User: The target is a DUF306 domain-containing protein.

Target sequence: MRIKFILASLLLISFAASGTPPPLAGVVWQWHGSKYGNDTQAKPDDPTHYSLQLKKDGSVAARLDCNRGSGKWEESDGHKLKVEILTSTRAMCAPSSLDGKFTKDLAAVQSYLFKGGELYLQLKYDSGVMRFAKP

Starting minibinder: MTPDEREFRRLMRRYAATGDLRDLERAADVLARILREASGRSDDTIEMNPEHPEAAYRLVSELMAERRAQ

Structure prediction before any mutation:
């Protein structure tokens, strides 16, 4: 009488890495530019100079090129997002600075989505989209 | 905690208790001094929203953290 045993060999884990989206809160998001509905764009030379951190306590820390900002954020149903810079420094940055555009775009944020591990903030009235990446 | 950070917090507490905008203006002057010491820039102004004093506390914390990292 022969007993046959099945060799159970397991490919342990080759689940394709369509990973979960990164958390919205906690990450220091670097701004890689905005595209606007009039076919124009703003693209920073150095994304490390334009950052947004949405903290778990509802506060915001932002780098605005040569300036720093602090404020609050709120998330609601349907991926709605409001970002407010409530206190900031107002030094004169270099003439080529995008601090004004970045600040203006943040004030117009309406919603967000994740795509390819990147954060996209959609602006009111379909006026544009801000793109952020992790450091 | 630095003496300027302590003074800033003191003035913000007085503003919260009194609603006197002069205390808020004094707090903004202290915050501008903190920024000058942290960055060496002397032409900064601070824009504050008097309805959201908590944002000013957060900004002080961020500037002080930057200073310690230098």
């Amino acid at each position: 009488m022969r007993i046959k045993f099945i060799l159970a060999s397991l490919l342990l884990i080759s689940f394709a890495a369509s990973g979960t989206p990164p958390p919205l809160a906690g990450v220091v998001w670097q701004w890689h530019g905005s595209k606007y509905g009039n076919d124009t764009q703003a693209k920073p030379d150095d994304p490390t100079h334009y950052s947004l951190q949405l903290k778990k306590d509802g506060s915001v820390a932002a780098r605005l090129d040569c300036n720093r900002g602090s404020g609050k954020w709120e998330e609601s149903d349907g991926h709605k997002l409001k970002v407010e810079i409530l206190t900031s420094t107002r030094a004169m940055c270099a003439p080529s600075s995008l601090d004004g555009k970045f600040t203006k775009d943040l004030a117009a944020v309406q919603s967000y989505l994740f795509k390819g591990g990147e954060l996209y903030l959609q602006l009111k009235y379909d006026s544009g989209v801000m793109r952020f990446a992790k450091p | 905690m630095t003496p300027d950070e302590r003074e800033f917090r003191r003035l913000m507490r007085r503003y919260a208790a009194t609603g006197d905008l002069r205390d808020l203006e004094r707090a903004a002057d202290v915050l501008a001094r903190i920024l000058r010491e942290a960055s060496g820039r002397s032409d900064d102004t601070i824009e504050m929203n008097p309805e959201h004093p908590e944002a000013a506390y957060r900004l002080v914390s961020e500037l002080m953290a930057e200073r310690r990292a230098q």

Reply: All structures and effects here are computed predictions, unconfirmed by experiment.

User: Does the binder substitution A55→G improve binding?

Reply: No, it is a predicted regression, so the starting design remains the template. A55, in helix 3, rests against target L86 and hydrogen-bonds through its backbone to target S70. With glycine, no reliable bound arrangement emerges. Losing the methyl group may both remove packing and loosen the helix.

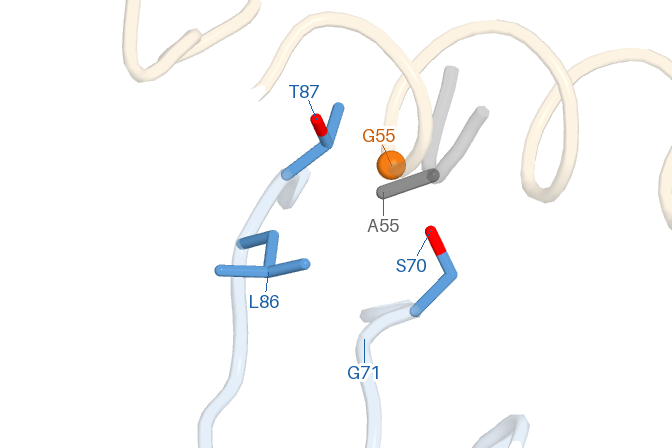
A55→G near target S70, L86 and T87, with the old side chain gray, the new one orange and target residues blue. In every panel, a dashed line is a polar contact in that particular model; only those that persist from model to model count as bonds in the text.

User: Say whether I46→Q hurts or helps.

Reply: It hurts predicted binding, and I46 stays. This strand 1 residue lies against target T89, whereas the glutamine variant cannot be placed with confidence. A nonpolar, beta-branched side chain probably supports the strand better than a flexible polar one.

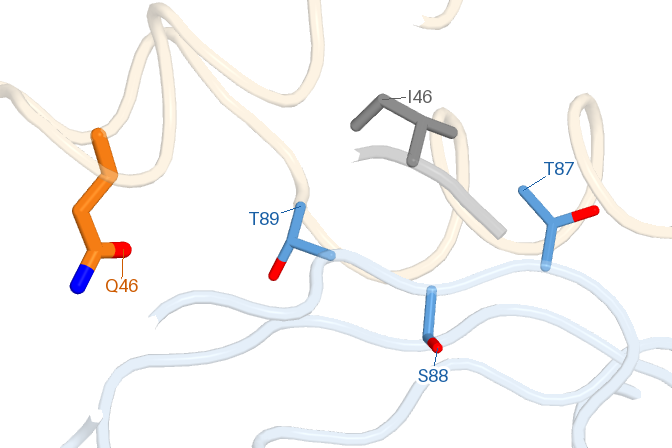
I46→Q, overlaid on the earlier design's pose, beside target T87, S88 and T89.

User: Briefly: R41→M and binding?

Reply: No appreciable predicted effect, so the template keeps R41. This loop arginine hydrogen-bonds to the backbone of target C66. Methionine instead leans on target A91, while binder T45 gains packing against target R90. The new contacts may offset the lost bond.

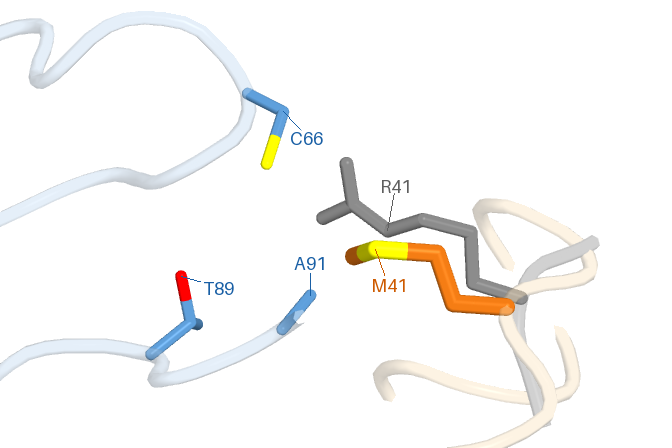
R41→M with target C66, T89 and A91.

User: What do R9→E and E62→D together do to binding?

Reply: They strengthen predicted binding, and both enter the template. Position 9, in helix 1, has no consistent target contact with either residue. In helix 3, the shorter D62 keeps the salt bridge to target K55 but gives up packing on target A61, and binder L63 now meets target R68. Neither substitution can be credited alone.

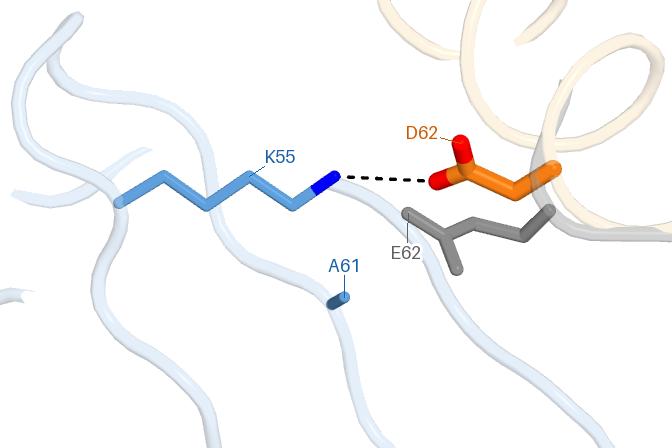
E62→D with target K55 and A61.

User: What's the verdict on E47→K?

Reply: Unfavourable, with weaker predicted binding, so E47 stays. In strand 1, it pairs backbone to backbone with target S88 and lies along target R90, forming a salt bridge. Lysine keeps the pairing and packing but puts a positive charge beside that arginine. Repulsion plausibly outweighs the contacts that binder N49 and H52 gain with target L86 and K72.

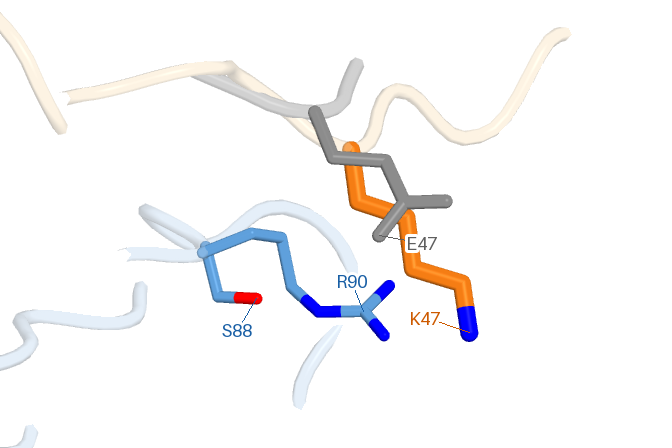
E47→K with target S88 and R90.

User: Would E47→L be preferred over the template?

Reply: No, the template is predicted to bind better and is retained. Leucine preserves the backbone bond to target S88 and the packing on target R90, but cannot form a salt bridge. Since a neutral residue also falls short, glutamate's charge seems useful here.

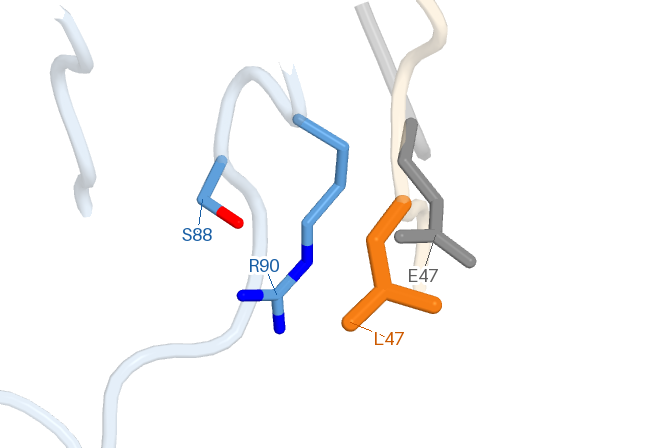
E47→L with target S88 and R90.

User: Does R41→K represent an improvement?

Reply: No, it is a large predicted regression and is dropped. In the current template, loop residue R41 only grazes target C66 and A91, yet lysine leaves the binder without a dependable pose. Lysine keeps the charge and uncharged methionine is tolerated in an earlier step, so charge alone is no explanation. The contacts don't account for so large a loss.

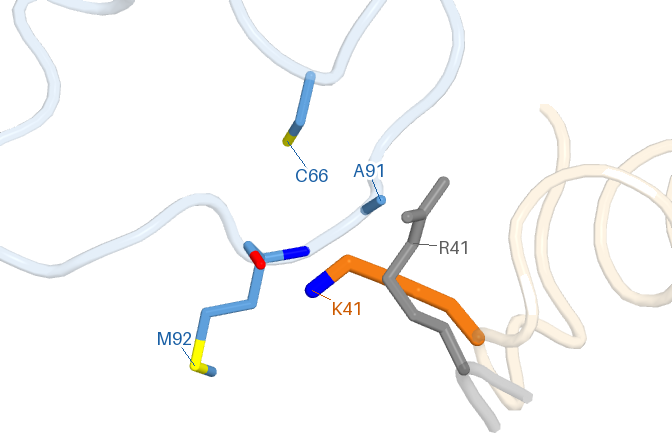
R41→K, overlaid on the earlier design's pose, near target C66, A91 and M92.

User: Does V60→L hurt or help?

Reply: It helps predicted binding and joins the template. Neither residue at this helix 3 position steadily touches the target, and the salt bridge from binder E47 to target R90 disappears, so the contacts don't explain the gain. Leucine favours helices more than valine does and might steady the binder's own fold.

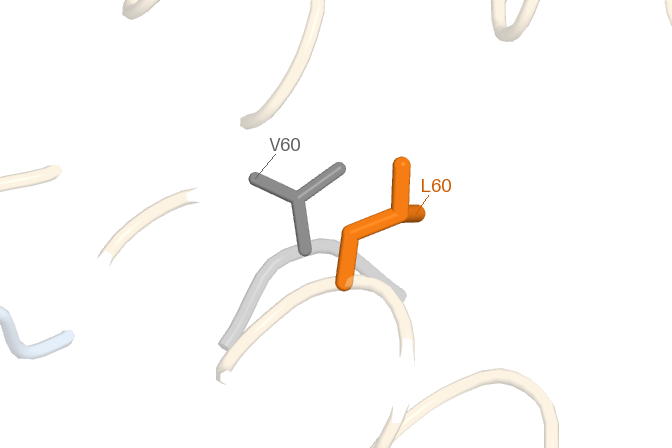
V60→L, with no target residue near enough to draw.

User: In short, how does E66→R affect binding?

Reply: It impairs predicted binding, so E66 stays. This helix 3 glutamate forms a salt bridge with target R68. Arginine still lies against that residue, but sets like charges together. That probably causes the loss, even though binder E47 regains its bridge to target R90.

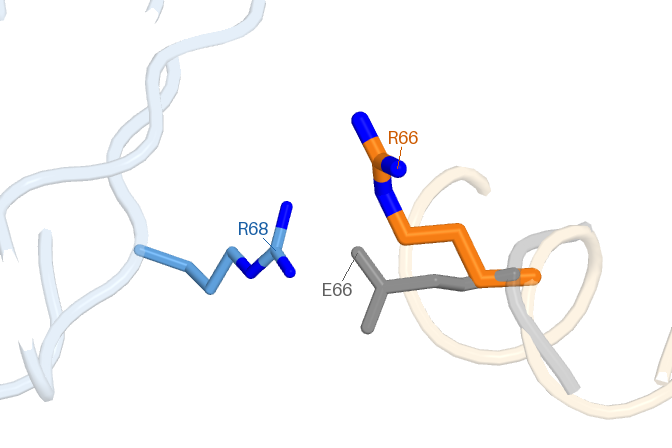
E66→R with target R68.

User: What does I46→V do to binding?

Reply: Nothing notable; predicted binding holds steady, and the template is unchanged. Isoleucine's packing on target T89 gives way to glancing contact with target T87 and S88, while the bridge from binder E47 to target R90 returns. Unlike glutamine, valine is nonpolar and beta-branched, which may be what strand 1 needs.

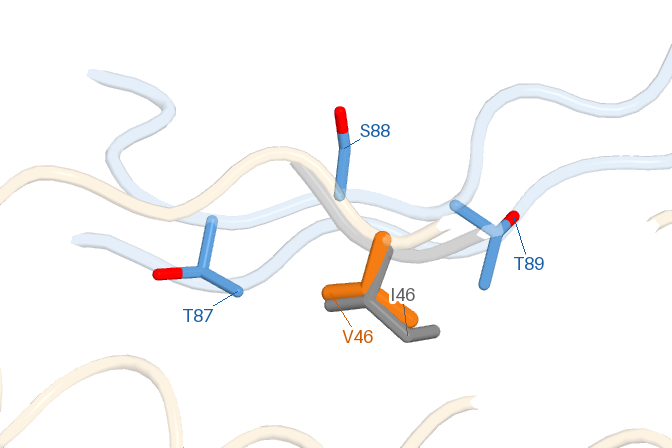
I46→V with target T87, S88 and T89.

User: What's the verdict on D44→L?

Reply: Very favourable: predicted binding improves greatly, making this the template. The loop aspartate hardly reaches target A91, whereas leucine settles against it. Binder D43 also gains packing there, and binder R41 and D43 both hydrogen-bond to the backbone of target M92. Replacing a charge that is costly to bury with a hydrophobic group plausibly lets the whole loop sit closer.

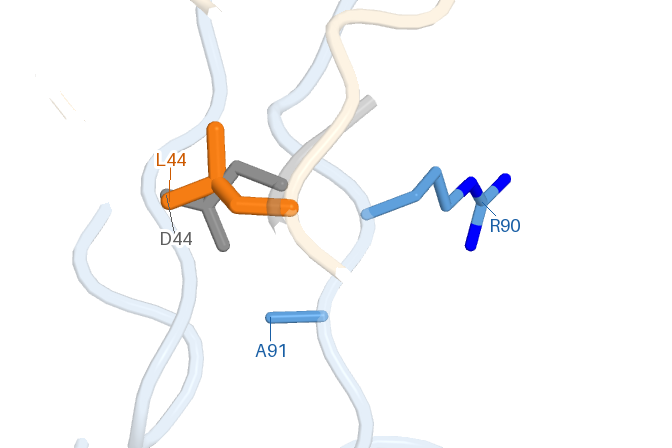
D44→L with target R90 and A91.

User: Would S42→P be preferred over the template?

Reply: No; neither is predicted to bind better, so S42 stays. Neither serine nor proline makes lasting target contact, though binder R41 gains packing on target C66. The loop appears to accept proline's rigidity without benefiting from it.

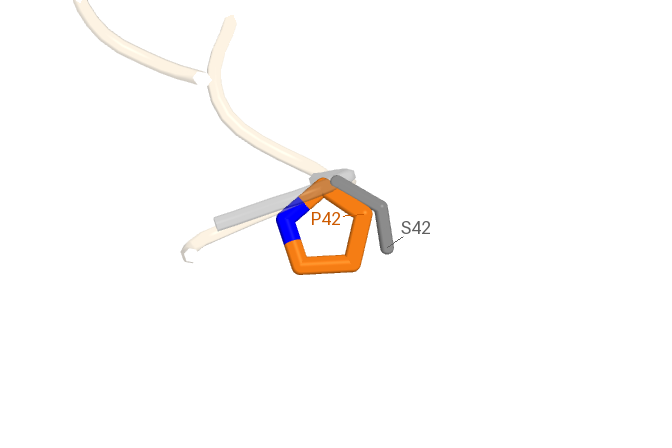
S42→P, with no target residue near enough to draw.

User: Is the combination of E25→A, I46→V and E51→D an improvement?

Reply: No, it is a predicted regression, and the set is dropped. Positions 25, in helix 2, and 51, in a loop, have no stable target contact before or after, and position 46 only skims the target strand either way. Binder L44 shifts from target A91 to T89, while binder T45 and N49 gain hydrogen bonds to the backbones of target R90 and L86. These changes don't explain the loss, and no single substitution can be blamed.

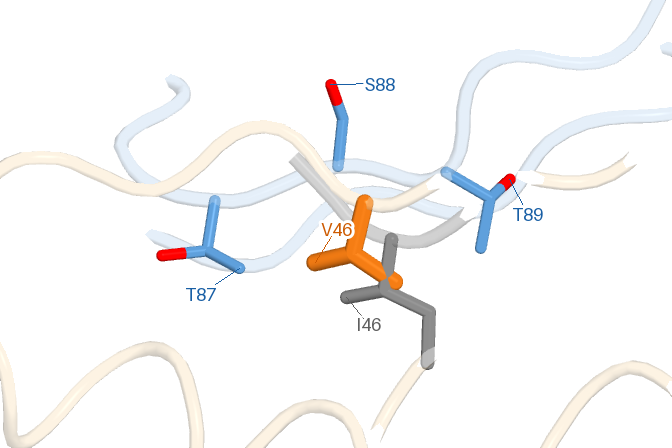
I46→V beside target T87, S88 and T89.

User: Say whether I46→V, D62→Q and L63→V together hurt or help.

Reply: They help predicted binding, and all three enter the template. In helix 3, Q62 trades the salt bridge with target K55 for packing on target A61 and a hydrogen bond to the backbone of target A62, contacts suited to its longer reach and amide group. V63 rests on target R68 as leucine does, and position 46 still touches only lightly. Binder R41 gains packing on target C66, binder L44 moves from target A91 to T89, and binder T45 adds a bond to target R90's backbone. The gain belongs to the combination.

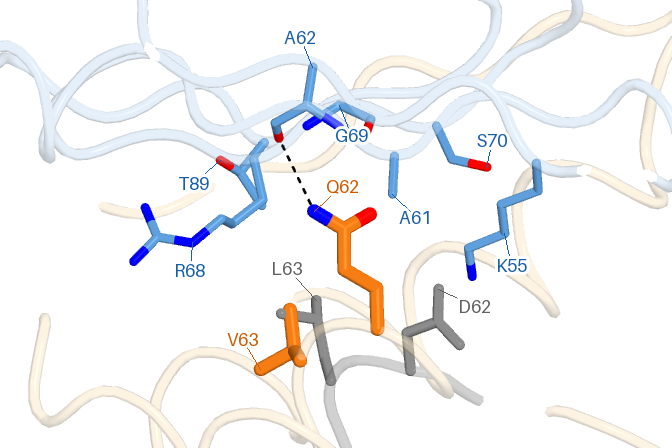
D62→Q and L63→V with target residues including K55, A61, A62 and R68.

User: Briefly: A56→Q and binding?

Reply: It impairs predicted binding, so A56 stays. Both residues at this helix 3 position merely brush target T87. With glutamine, binder N49 and A55 lose their packing on target L86, although N49 gains a hydrogen bond to its backbone. The added bulk may nudge these neighbours off that hydrophobic side chain.

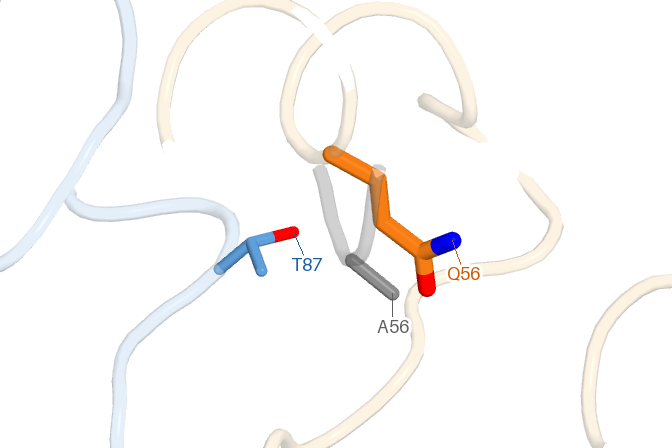
A56→Q with target T87.

User: What do A55→S and Q62→M do to binding?

Reply: Nothing notable; predicted binding is about the same, and neither is kept. In helix 3, S55 retains the backbone bond to target S70 and packing on target L86, adding hydrogen bonds to target S70 and T87. M62 loses glutamine's hydrogen bond but lies across target A61, A62 and R68. Binder N49 also gains backbone pairing with target L86. The substitutions could each be neutral or could cancel out.

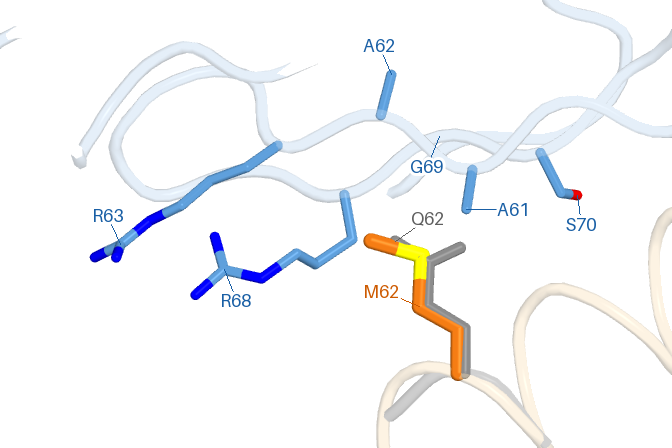
Q62→M with target residues including A61, A62 and R68.

User: What's the verdict on M48→E with L59→F?

Reply: Strongly unfavourable, with much weaker predicted binding, so the template stands. Loop position 48 scarcely meets target L86 and T87 either way. L59, in helix 3, nestles against target R68, G69, S70, T87 and S88, and phenylalanine extends this to T89. Other contacts appear too, but binder A55 and T45 lose hydrogen bonds to target S70 and R90, and binder R41 loses packing on target A91. The ring may wedge the interface out of position, though the new charge at 48 could also be responsible.

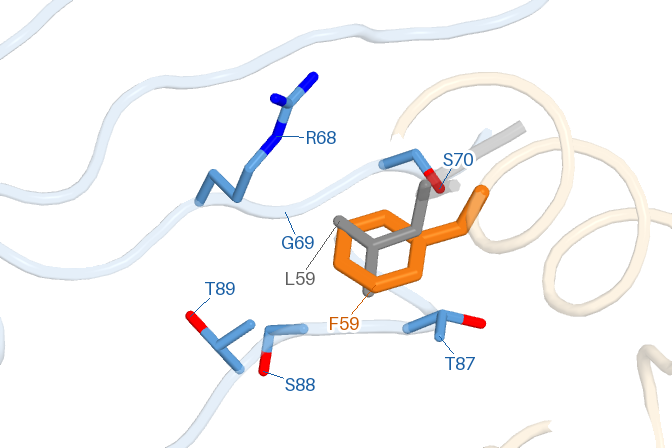
L59→F with target R68, G69, S70, T87, S88 and T89.

User: Would L44→V be preferred over the template?

Reply: No; neither is expected to bind better, so L44 stays. Both sit against target T89, although with valine binder R41 loses its packing on target A91. A smaller hydrophobic side chain seems sufficient in this loop.

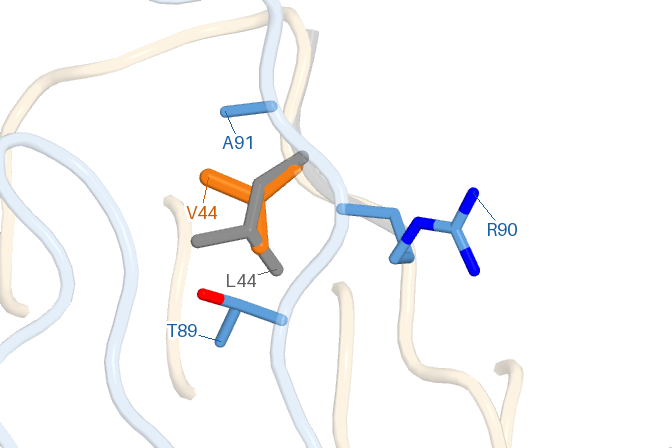
L44→V with target T89, R90 and A91.

User: Which design is best overall?

Reply: The template formed by the step combining I46→V, D62→Q and L63→V. Relative to the start, it carries R9→E, D44→L, I46→V, V60→L, E62→Q and L63→V. It is predicted to bind far better, with a confidently modelled interface.

Its sequence: MTPDEREFERLMRRYAATGDLRDLERAADVLARILREASGRSDLTVEMNPEHPEAAYRLLSQVMAERRAQ

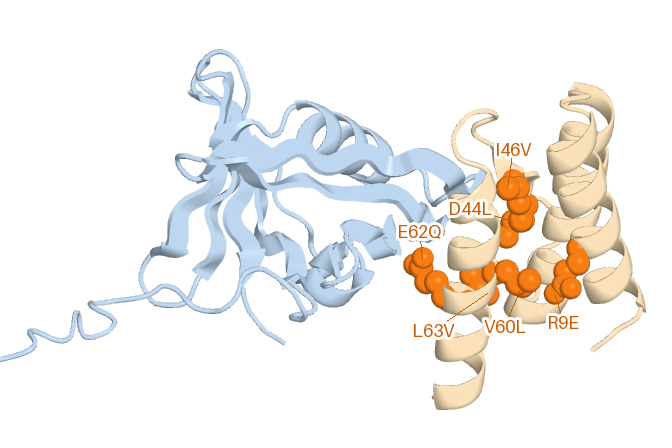
The whole final complex, with the target pale blue, the binder pale orange and side chains that differ from the start as orange spheres.

User: What does this target want from a binder?

Reply: The predictions favour a binder strand paired with the target's strand, with a helix lying across the neighbouring sheet. Binder T45 and E47 supply the backbone pairing to target R90 and S88, and isoleucine or valine suits position 46 between them. In the preceding loop, a hydrophobic residue at 44 gives the clearest single gain, with leucine and valine comparable, while R41 and D43 hold the backbone of target M92.

On the helix, binder L59 covers target R68 to S70, T87 and S88, and a small residue at 55 joins binder N49 and H52 around target L86. Glutamates are favoured at binder 47 and 66, facing target R90 and R68, and an aliphatic residue at 63 also rests on target R68. Position 62 appears to accept varied chemistry, and leucine is preferred to valine at 60 despite making no steady target contact.

The predictions argue against positive charges at binder 47 or 66, leucine at 47, lysine at 41, glycine at 55 and glutamine at 46 or 56. They also disfavour F59 together with E48, and the set of A25, V46 and D51, without showing which member of either combination is at fault.